A site built from helices and a neighbouring strand, with hydrophobic side chains lying among charged ones, poses a problem of fit: a binder must cover the nonpolar surface without stranding charges away from water. Here the site belongs to a RelE/ParE family toxin of a type II toxin-antitoxin system from Pseudomonadota, and the binder is an antibody Fv. All the structures and binding effects described are computed predictions rather than measurements.

Target sequence: MEIQWTQKAQDDLERIYRFACQYSRQHADNVLERLLIGTSGLADHPRIGVSQIRYEPREVRKILFDDYDVHYEIQRDTIYIVDLWHTREDR

Starting Fv: VH: QVQLVQSGAEVKKPGASVKVSCKAFGYTFTKYTIHWVRQAPGQGLEWVGWIIPLVNMTNYAQKFQGRVTMTRDTSISTAYMELSRLRSDDTAVYYCARSKLFGADFAIWGQGTMVTVSS VL: DIQMTQSPSSVSASVGDRVTIACRASESIGNDLNWYQQRPGKAPQLLIYAASNLQSGVPSRFSGSGSGTDFTLTINSLQPEDFATYYCQQGSFFGTTFGGGTKLEIK

Predicted starting complex, target first:
């Protein structure tokens, strides 16, 4: 399956990066690398995340990578990364 | 040996599009980011954007939003940059460069591709 | 966008001289500053990363310093191969920018 990132998800990733940079550049780099590696694995295991039935008929799922919740949507042969949050962020 | 090899020179008319390729050798293509940088004759370096091949994520400099598309084919370790609606001030050498996955430290550069836009 | 201002735009010097090139960022970039050398007709080469770290294979006569907004590349005891154009770059992953360049010419 192919992975695509929505603009919202890219904005979220940048926000996460900028916040992590306040601690260190190395920490921010590690956070983003783990998020990209983790989300890339969804191509092989697209339904490993927990289904979010409130979005039906859209197939939206949530998965936790380290301290980050990731929402993604499956459409045909494409996985869309929709948004990301640190688990301690207000939503 | 780690290297980036780009496609050959292009001559285009205003309004056309150009697609430049950048083939990676000697490393795992999906472990790094590919950037595109251009240089007009006698001018400085200008960042165009990046692609992260692992996840097909792109980010473009605001100047190029809407005119540039970066793609890749991981099966042949190749990145592409397509620039549309060309105008004479797009005449430049276009470089691809490799960085760490989340960096802009360009330790490895392609040889450059001259794109000439003339009527 | 973060603007990068280099000075001078050109400098004439002799072999053996010490040369200093300045780079200023429009806002603080911490130490996220790189320096490149470009010889005529060639792709740029990375010299310095993270303001002061010498890239592997780069001669020790090159050094970088600075943080925040003001950065300096210093070349001690110029060699004939050092006559080139030098660029600074703020290394933001989400949008990098280059300085305008400094051409180093033989006197």
């Amino acid at each position: 399956m192919e992975i695509q990132w929505t603009q919202k998800a890219q904005d979220d990733l940048e926000r996460i990066y900028r916040f992590a940079c306040q601690y260190s550049r190395q920490h921010a780099d590690n956070v983003l690398e783990r998020l990209l590696i983790g989300t890339s694995g969804l191509a092989d295991h697209p339904r490993i995340g927990v289904s979010q039935i409130r979005y039906e008929p859209r197939e939206v799922r949530k998965i936790l990578f380290d301290d980050y919740d990731v929402h993604y949507e499956i459409q045909r042969d494409t996985i869309y990364i929709v948004d990301l949050w640190h688990t301690r962020e207000d939503r | 040996q780690v290297q980036l090899v780009q496609s050959g020179a292009e001559v285009k008319k205003p309004g056309a599009s150009v697609k430049v390729s950048c083939k990676a050798f000697g490393y795992t293509f999906t472990k790094y980011t590919i950037h595109w940088v251009r240089q007009a004759p006698g001018q400085g370096l200008e960042w165009v954007g990046w692609i992260i091949p692992l996840v097909n994520m792109t980010n473009y400099a605001q100047k190029f939003q809407g005119r540039v598309t970066m793609t890749r084919d991981t099966s042949i370790s190749t990145a592409y940059m397509e620039l549309s609606r060309l105008r004479s001030d797009d005449t430049a050498v276009y470089y691809c460069a490799r960085s760490k996955l989340f960096g802009a430290d360009f330790a490895i550069w392609g040889q450059g591709t001259m794109v000439t836009v003339s009527s | 966008d973060i603007q990068m201002t280099q000075s001078p735009s050109s400098v004439s010097a002799s072999v053996g001289d010490r040369v200093t090139i300045a780079c200023r960022a429009s806002e603080s970039i911490g130490n996220d500053l790189n320096w490149y050398q470009q010889r005529p007709g060639k792709a740029p080469q990375l010299l310095i990363y993270a303001a002061s770290n010498l890239q592997s294979g780069v001669p020790s006569r090159f050094s970088g310093s600075g943080s925040g907004t003001d950065f300096t590349l210093t070349i001690n005891s110029l060699q004939p191969e050092d006559f080139a154009t030098y660029y600074c770059q703020q290394g933001s992953f989400f949008g990098t920018t280059f300085g305008g360049g400094t051409k180093l010419e033989i006197k």

Residues are numbered sequentially along each chain. Antibody residues carry the label VH or VL, and unlabelled residues are the toxin's. Each candidate is compared with the parent, the best design so far.

The first candidate, VL F94D, gives a large predicted loss. In the parent, this CDR-L3 phenylalanine rests against Glu14 and Tyr17 on a toxin helix; with aspartate, no binding mode can be modelled reliably. Removing the ring and placing a negative charge near Glu14 may both contribute.

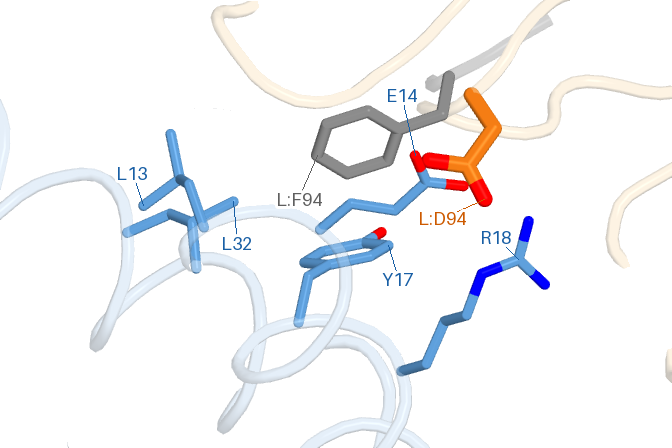
VL F94D is overlaid on the parent's pose near Glu14 and Tyr17, with the old side chain gray, the new one orange and toxin residues blue. Throughout, dashed lines are the polar contacts of just the one model drawn; the text follows the consensus of the predictions, so the two can differ.

VH M57N, in CDR-H2, brings a predicted loss. Methionine lies against Trp5, Gln10 and Leu13, whereas asparagine only grazes Trp5, Gln10 and Leu36. VH Leu54 and VH Leu101 also lose contacts. A short, polar amide seems poorly suited to this largely nonpolar patch.

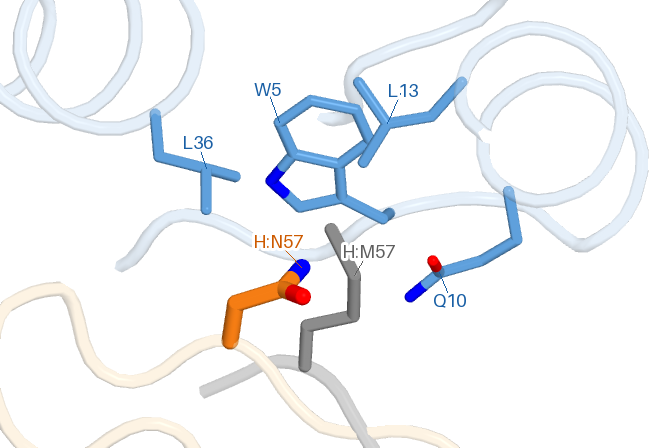
VH M57N is shown with Trp5, Gln10, Leu13 and Leu36.

With VH N56K, predicted binding is essentially unchanged. A hydrogen bond from CDR-H2 to Glu2 on the toxin's strand becomes a salt bridge. However, VH Leu54 loses Leu36 and Ser40, and the salt bridge between VL Asp32 and Arg25 disappears, which may cancel any benefit. The parent stays.

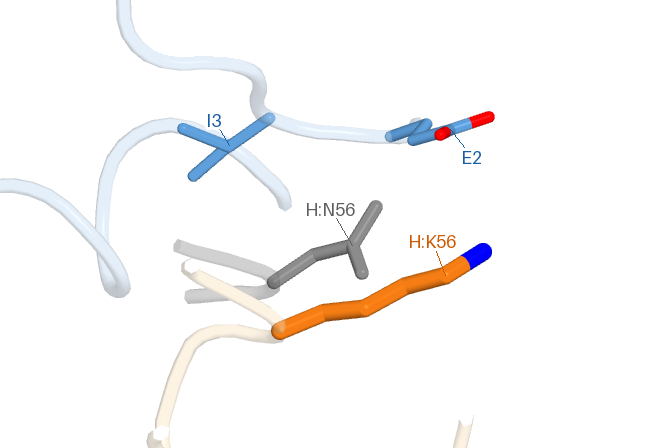
VH N56K is shown beside Glu2 and Ile3.

VH M57T produces a large predicted loss. Where methionine covers Trp5, Gln10 and Leu13, threonine leaves the complex without a dependable pose. It is polar and branches at the β-carbon, close to the backbone, so it probably cannot fill the same space.

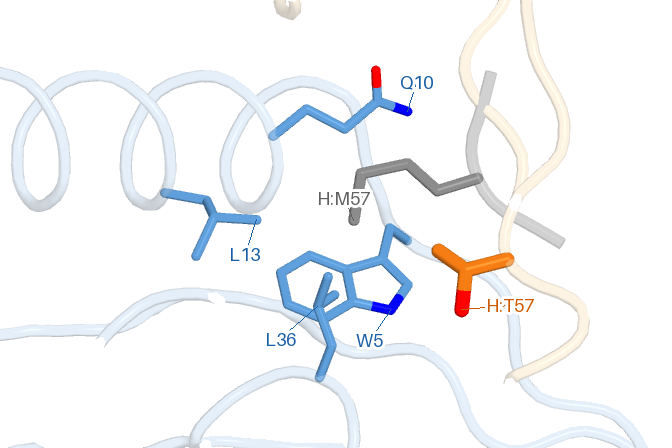
VH M57T appears with Trp5, Gln10, Leu13 and Leu36.

VH L101Y, in CDR-H3, is predicted to be neutral. Tyrosine keeps leucine's contact with Glu33 and adds Leu36, but VH Phe102 lets go of Leu36 and VL Phe94 of Tyr17. The larger ring appears simply to redistribute the packing, and it is not retained.

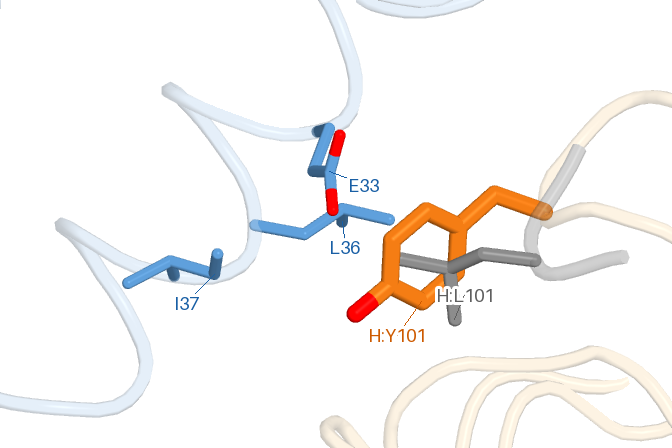
VH L101Y is shown against Glu33, Leu36 and Ile37.

For VL D32Y, in CDR-L1, the prediction is no appreciable change. The salt bridge to Arg25 gives way to packing against the same residue. Aromatic rings can lie favorably along arginine, so one interaction plausibly substitutes for the other. The parent keeps its aspartate.

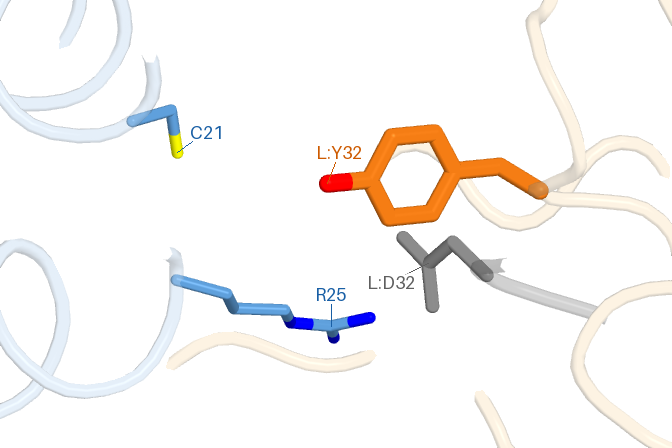
VL D32Y is shown near Cys21 and Arg25.

VH L54V leads to a predicted loss. Leucine at this CDR-H2 position spans Leu36, Ile37 and Ser40 along a helix. Valine, one carbon shorter, merely brushes Leu36 and Ser40, suggesting that it lacks the necessary reach.

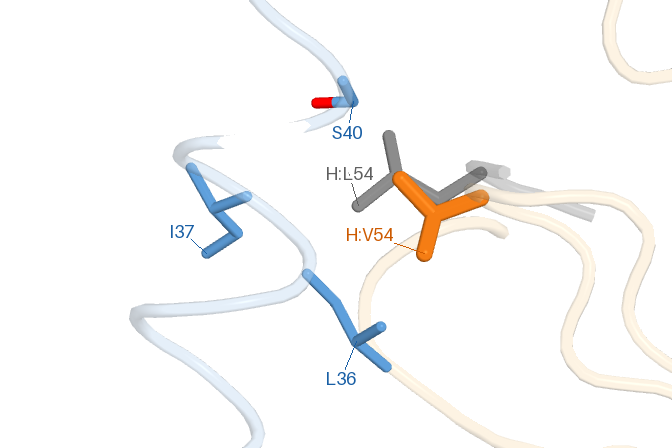
VH L54V appears beside Leu36, Ile37 and Ser40.

VL D32K results in a large predicted loss. The aspartate that pairs with Arg25 is replaced by a positive side chain, and the Fv can no longer be placed with confidence. Since uncharged tyrosine is tolerated here, repulsion is a likelier cause than the missing salt bridge alone.

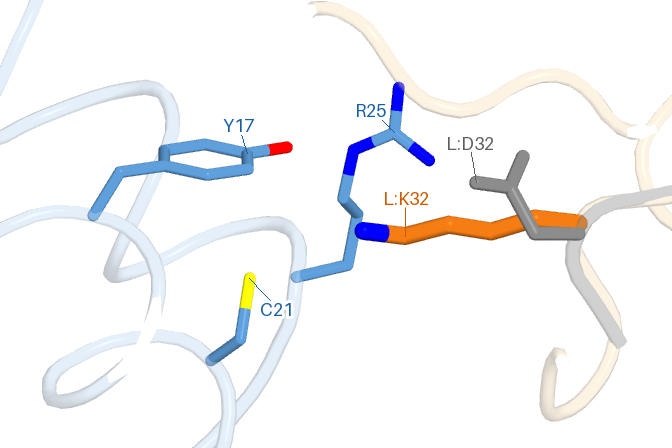
VL D32K is overlaid on the parent's pose near Tyr17, Cys21 and Arg25.

VH M57L yields a predicted gain and becomes the parent. Leucine keeps Trp5 and Gln10, though not Leu13. Two hydrogen bonds appear nearby, one from the VH Val55 backbone to Trp5 and one from VH Asn56 to the Ile3 backbone. Meanwhile, VH Leu54 loses Leu36 and Ile37, and VH Leu101 loses Glu33. Unlike asparagine and threonine, leucine preserves the position's hydrophobic character, and its compact shape may let CDR-H2 settle against the strand.

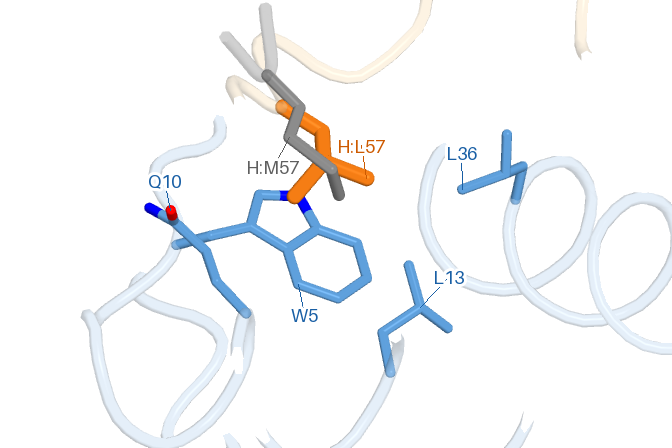
VH M57L is shown with Trp5, Gln10, Leu13 and Leu36.

On this parent, VL F94Q gives a predicted loss. Phenylalanine contacts Glu14, Tyr17 and Leu32. The glutamine candidate adopts a different pose, in which this residue lies against Arg25, Gln26 and Asp29 and makes a backbone hydrogen bond to Arg25. These polar partners apparently do not compensate for the ring's packing.

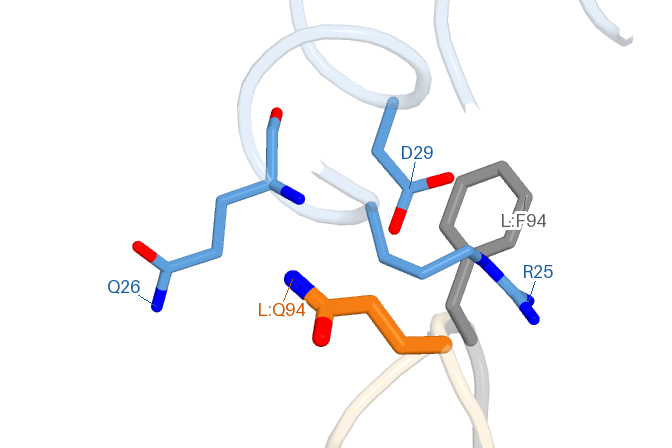
VL F94Q is shown near Arg25, Gln26 and Asp29, with the parent overlaid on the new pose.

VL F94H carries a large predicted loss. The pose again changes, and histidine meets Arg25 in place of Glu14, Tyr17 and Leu32. A flat ring alone seems insufficient; the size and hydrophobicity of phenylalanine probably help hold the Fv in position.

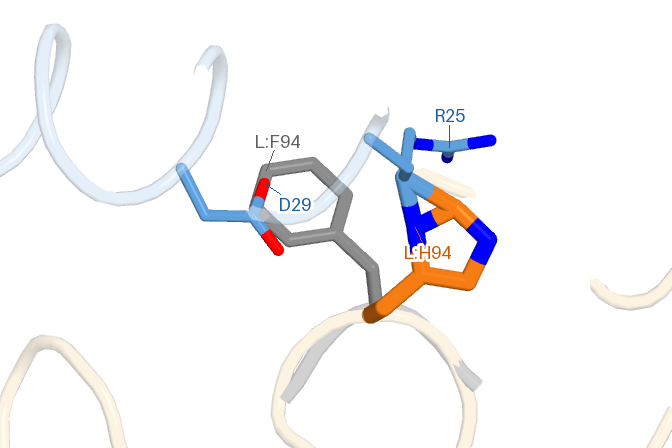
VL F94H is shown near Arg25 and Asp29, with the parent overlaid on the new pose.

From VH I52M, in CDR-H2, comes a large predicted loss. Isoleucine sits against Leu36, which methionine scarcely contacts. Both hydrogen bonds that accompany VH M57L vanish, as does the contact of VH Val55 with Ser40. The stiffer, branched isoleucine may brace the loop in a way that flexible methionine cannot.

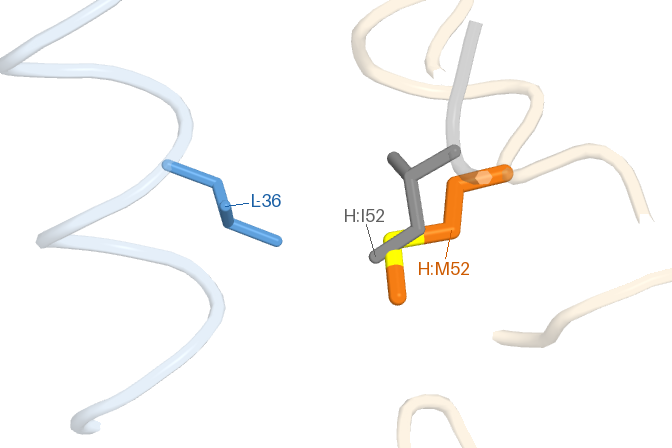
VH I52M appears next to Leu36.

VL S92D, in CDR-L3, brings a predicted gain and is carried forward. Serine has no consistent contact with the toxin, whereas aspartate forms a salt bridge with Arg18. The benefit probably comes from giving an idle position a partner.

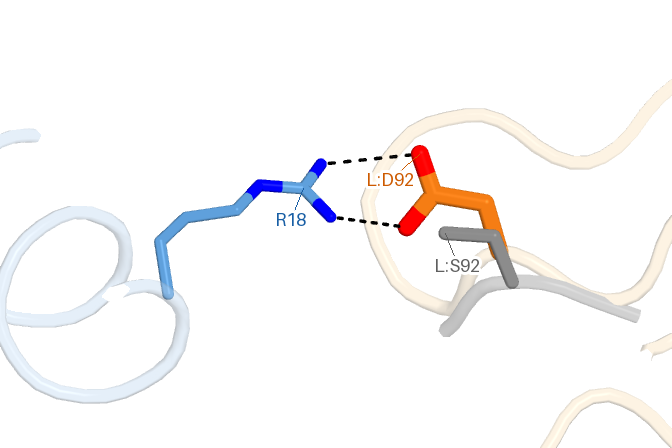
VL S92D is shown with Arg18.

With VH L54I, the result is a predicted loss. Leucine touches Leu36 and Ser40 in the current parent, while isoleucine keeps only Ser40. The two are isomers, which points to shape rather than volume. Both isoleucine and valine branch at the β-carbon, and may therefore place too little bulk against the helix.

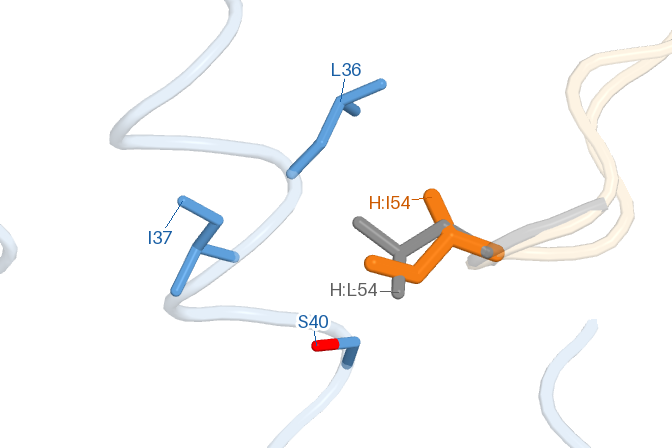
VH L54I is shown beside Leu36, Ile37 and Ser40.

VH F102V, in CDR-H3, produces a large predicted gain and joins the parent. Valine retains phenylalanine's packing with Asp29, Leu32 and Glu33, but gives up Leu36 and a backbone hydrogen bond to Arg25. The adjacent VH Leu101 picks up Leu36. The smaller side chain may relieve crowding, although the contacts alone do not explain so large an effect.

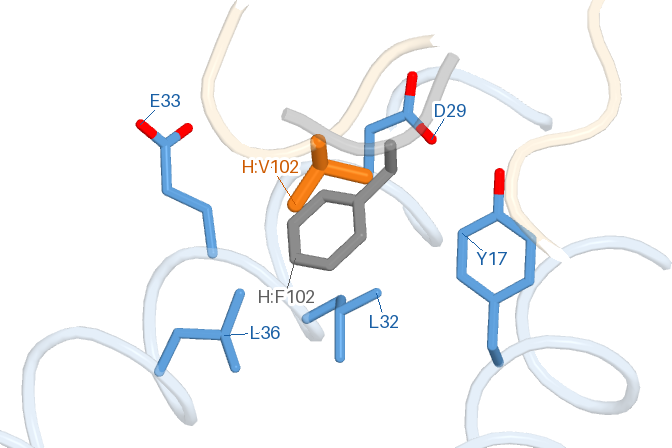
VH F102V appears among Tyr17, Asp29, Leu32, Glu33 and Leu36.

VL D92L leaves predicted binding about level, and the parent stands. The Arg18 salt bridge is exchanged for packing with Tyr17 and Arg25. In addition, VL Ile29 contacts Arg25, VL Gln90 forms a hydrogen bond to it, and the VL Phe94 backbone forms one to Arg18, while VH Leu54 loses a contact with Ile37. The new interactions seem roughly to repay those lost, so charge is not the only solution here.

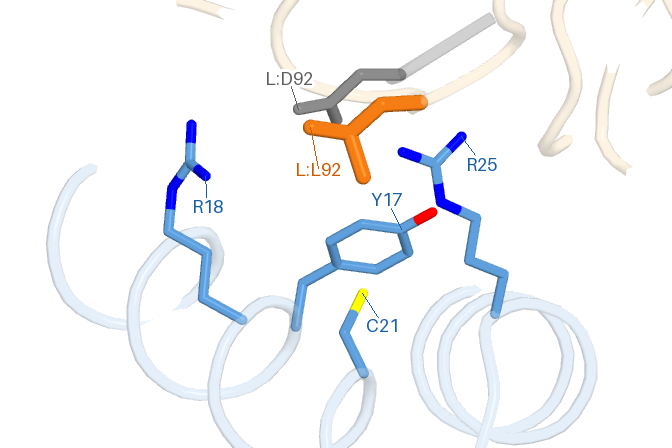
VL D92L is shown with Tyr17, Arg18, Cys21 and Arg25.

The best design of the series combines VH M57L, VH F102V and VL S92D. It shows a large predicted gain over the starting Fv, and its interface is modelled with confidence.

Final Fv: VH: QVQLVQSGAEVKKPGASVKVSCKAFGYTFTKYTIHWVRQAPGQGLEWVGWIIPLVNLTNYAQKFQGRVTMTRDTSISTAYMELSRLRSDDTAVYYCARSKLVGADFAIWGQGTMVTVSS VL: DIQMTQSPSSVSASVGDRVTIACRASESIGNDLNWYQQRPGKAPQLLIYAASNLQSGVPSRFSGSGSGTDFTLTINSLQPEDFATYYCQQGDFFGTTFGGGTKLEIK

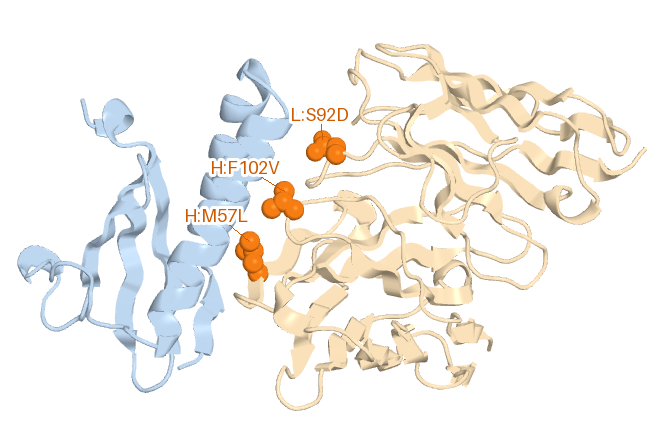
The final complex is shown with the toxin pale blue, the Fv pale orange and the side chains that differ from the start as orange spheres.

Against this toxin, the predictions favor closely fitted hydrophobic side chains supported by polar contacts. In CDR-H2, they favor VH Ile52 on Leu36, VH Leu54 on Ile37 and Ser40, and VH Leu57 on Trp5 and Gln10. Methionine at VH 52, β-branched residues at VH 54 and short polar ones at VH 57 are best avoided. In the final model, VH Val55 and VH Asn56 hydrogen-bond to the strand, and the framework residue VH Arg72 pairs with Glu2. In CDR-H3, compact valine is strongly preferred to phenylalanine at VH 102, while VH 101 accepts leucine or tyrosine, at least in the starting Fv.

On the light chain, the predictions favor keeping VL Phe94 against Glu14, Tyr17 and Leu32, since each polar or charged replacement tried brings a predicted loss. The toxin's arginines allow more choice: aspartate or tyrosine at VL 32 facing Arg25, and aspartate or leucine at VL 92 near Arg18. Either an opposite charge or a packing surface is predicted to serve in this region, whereas a positive charge facing Arg25 should be avoided.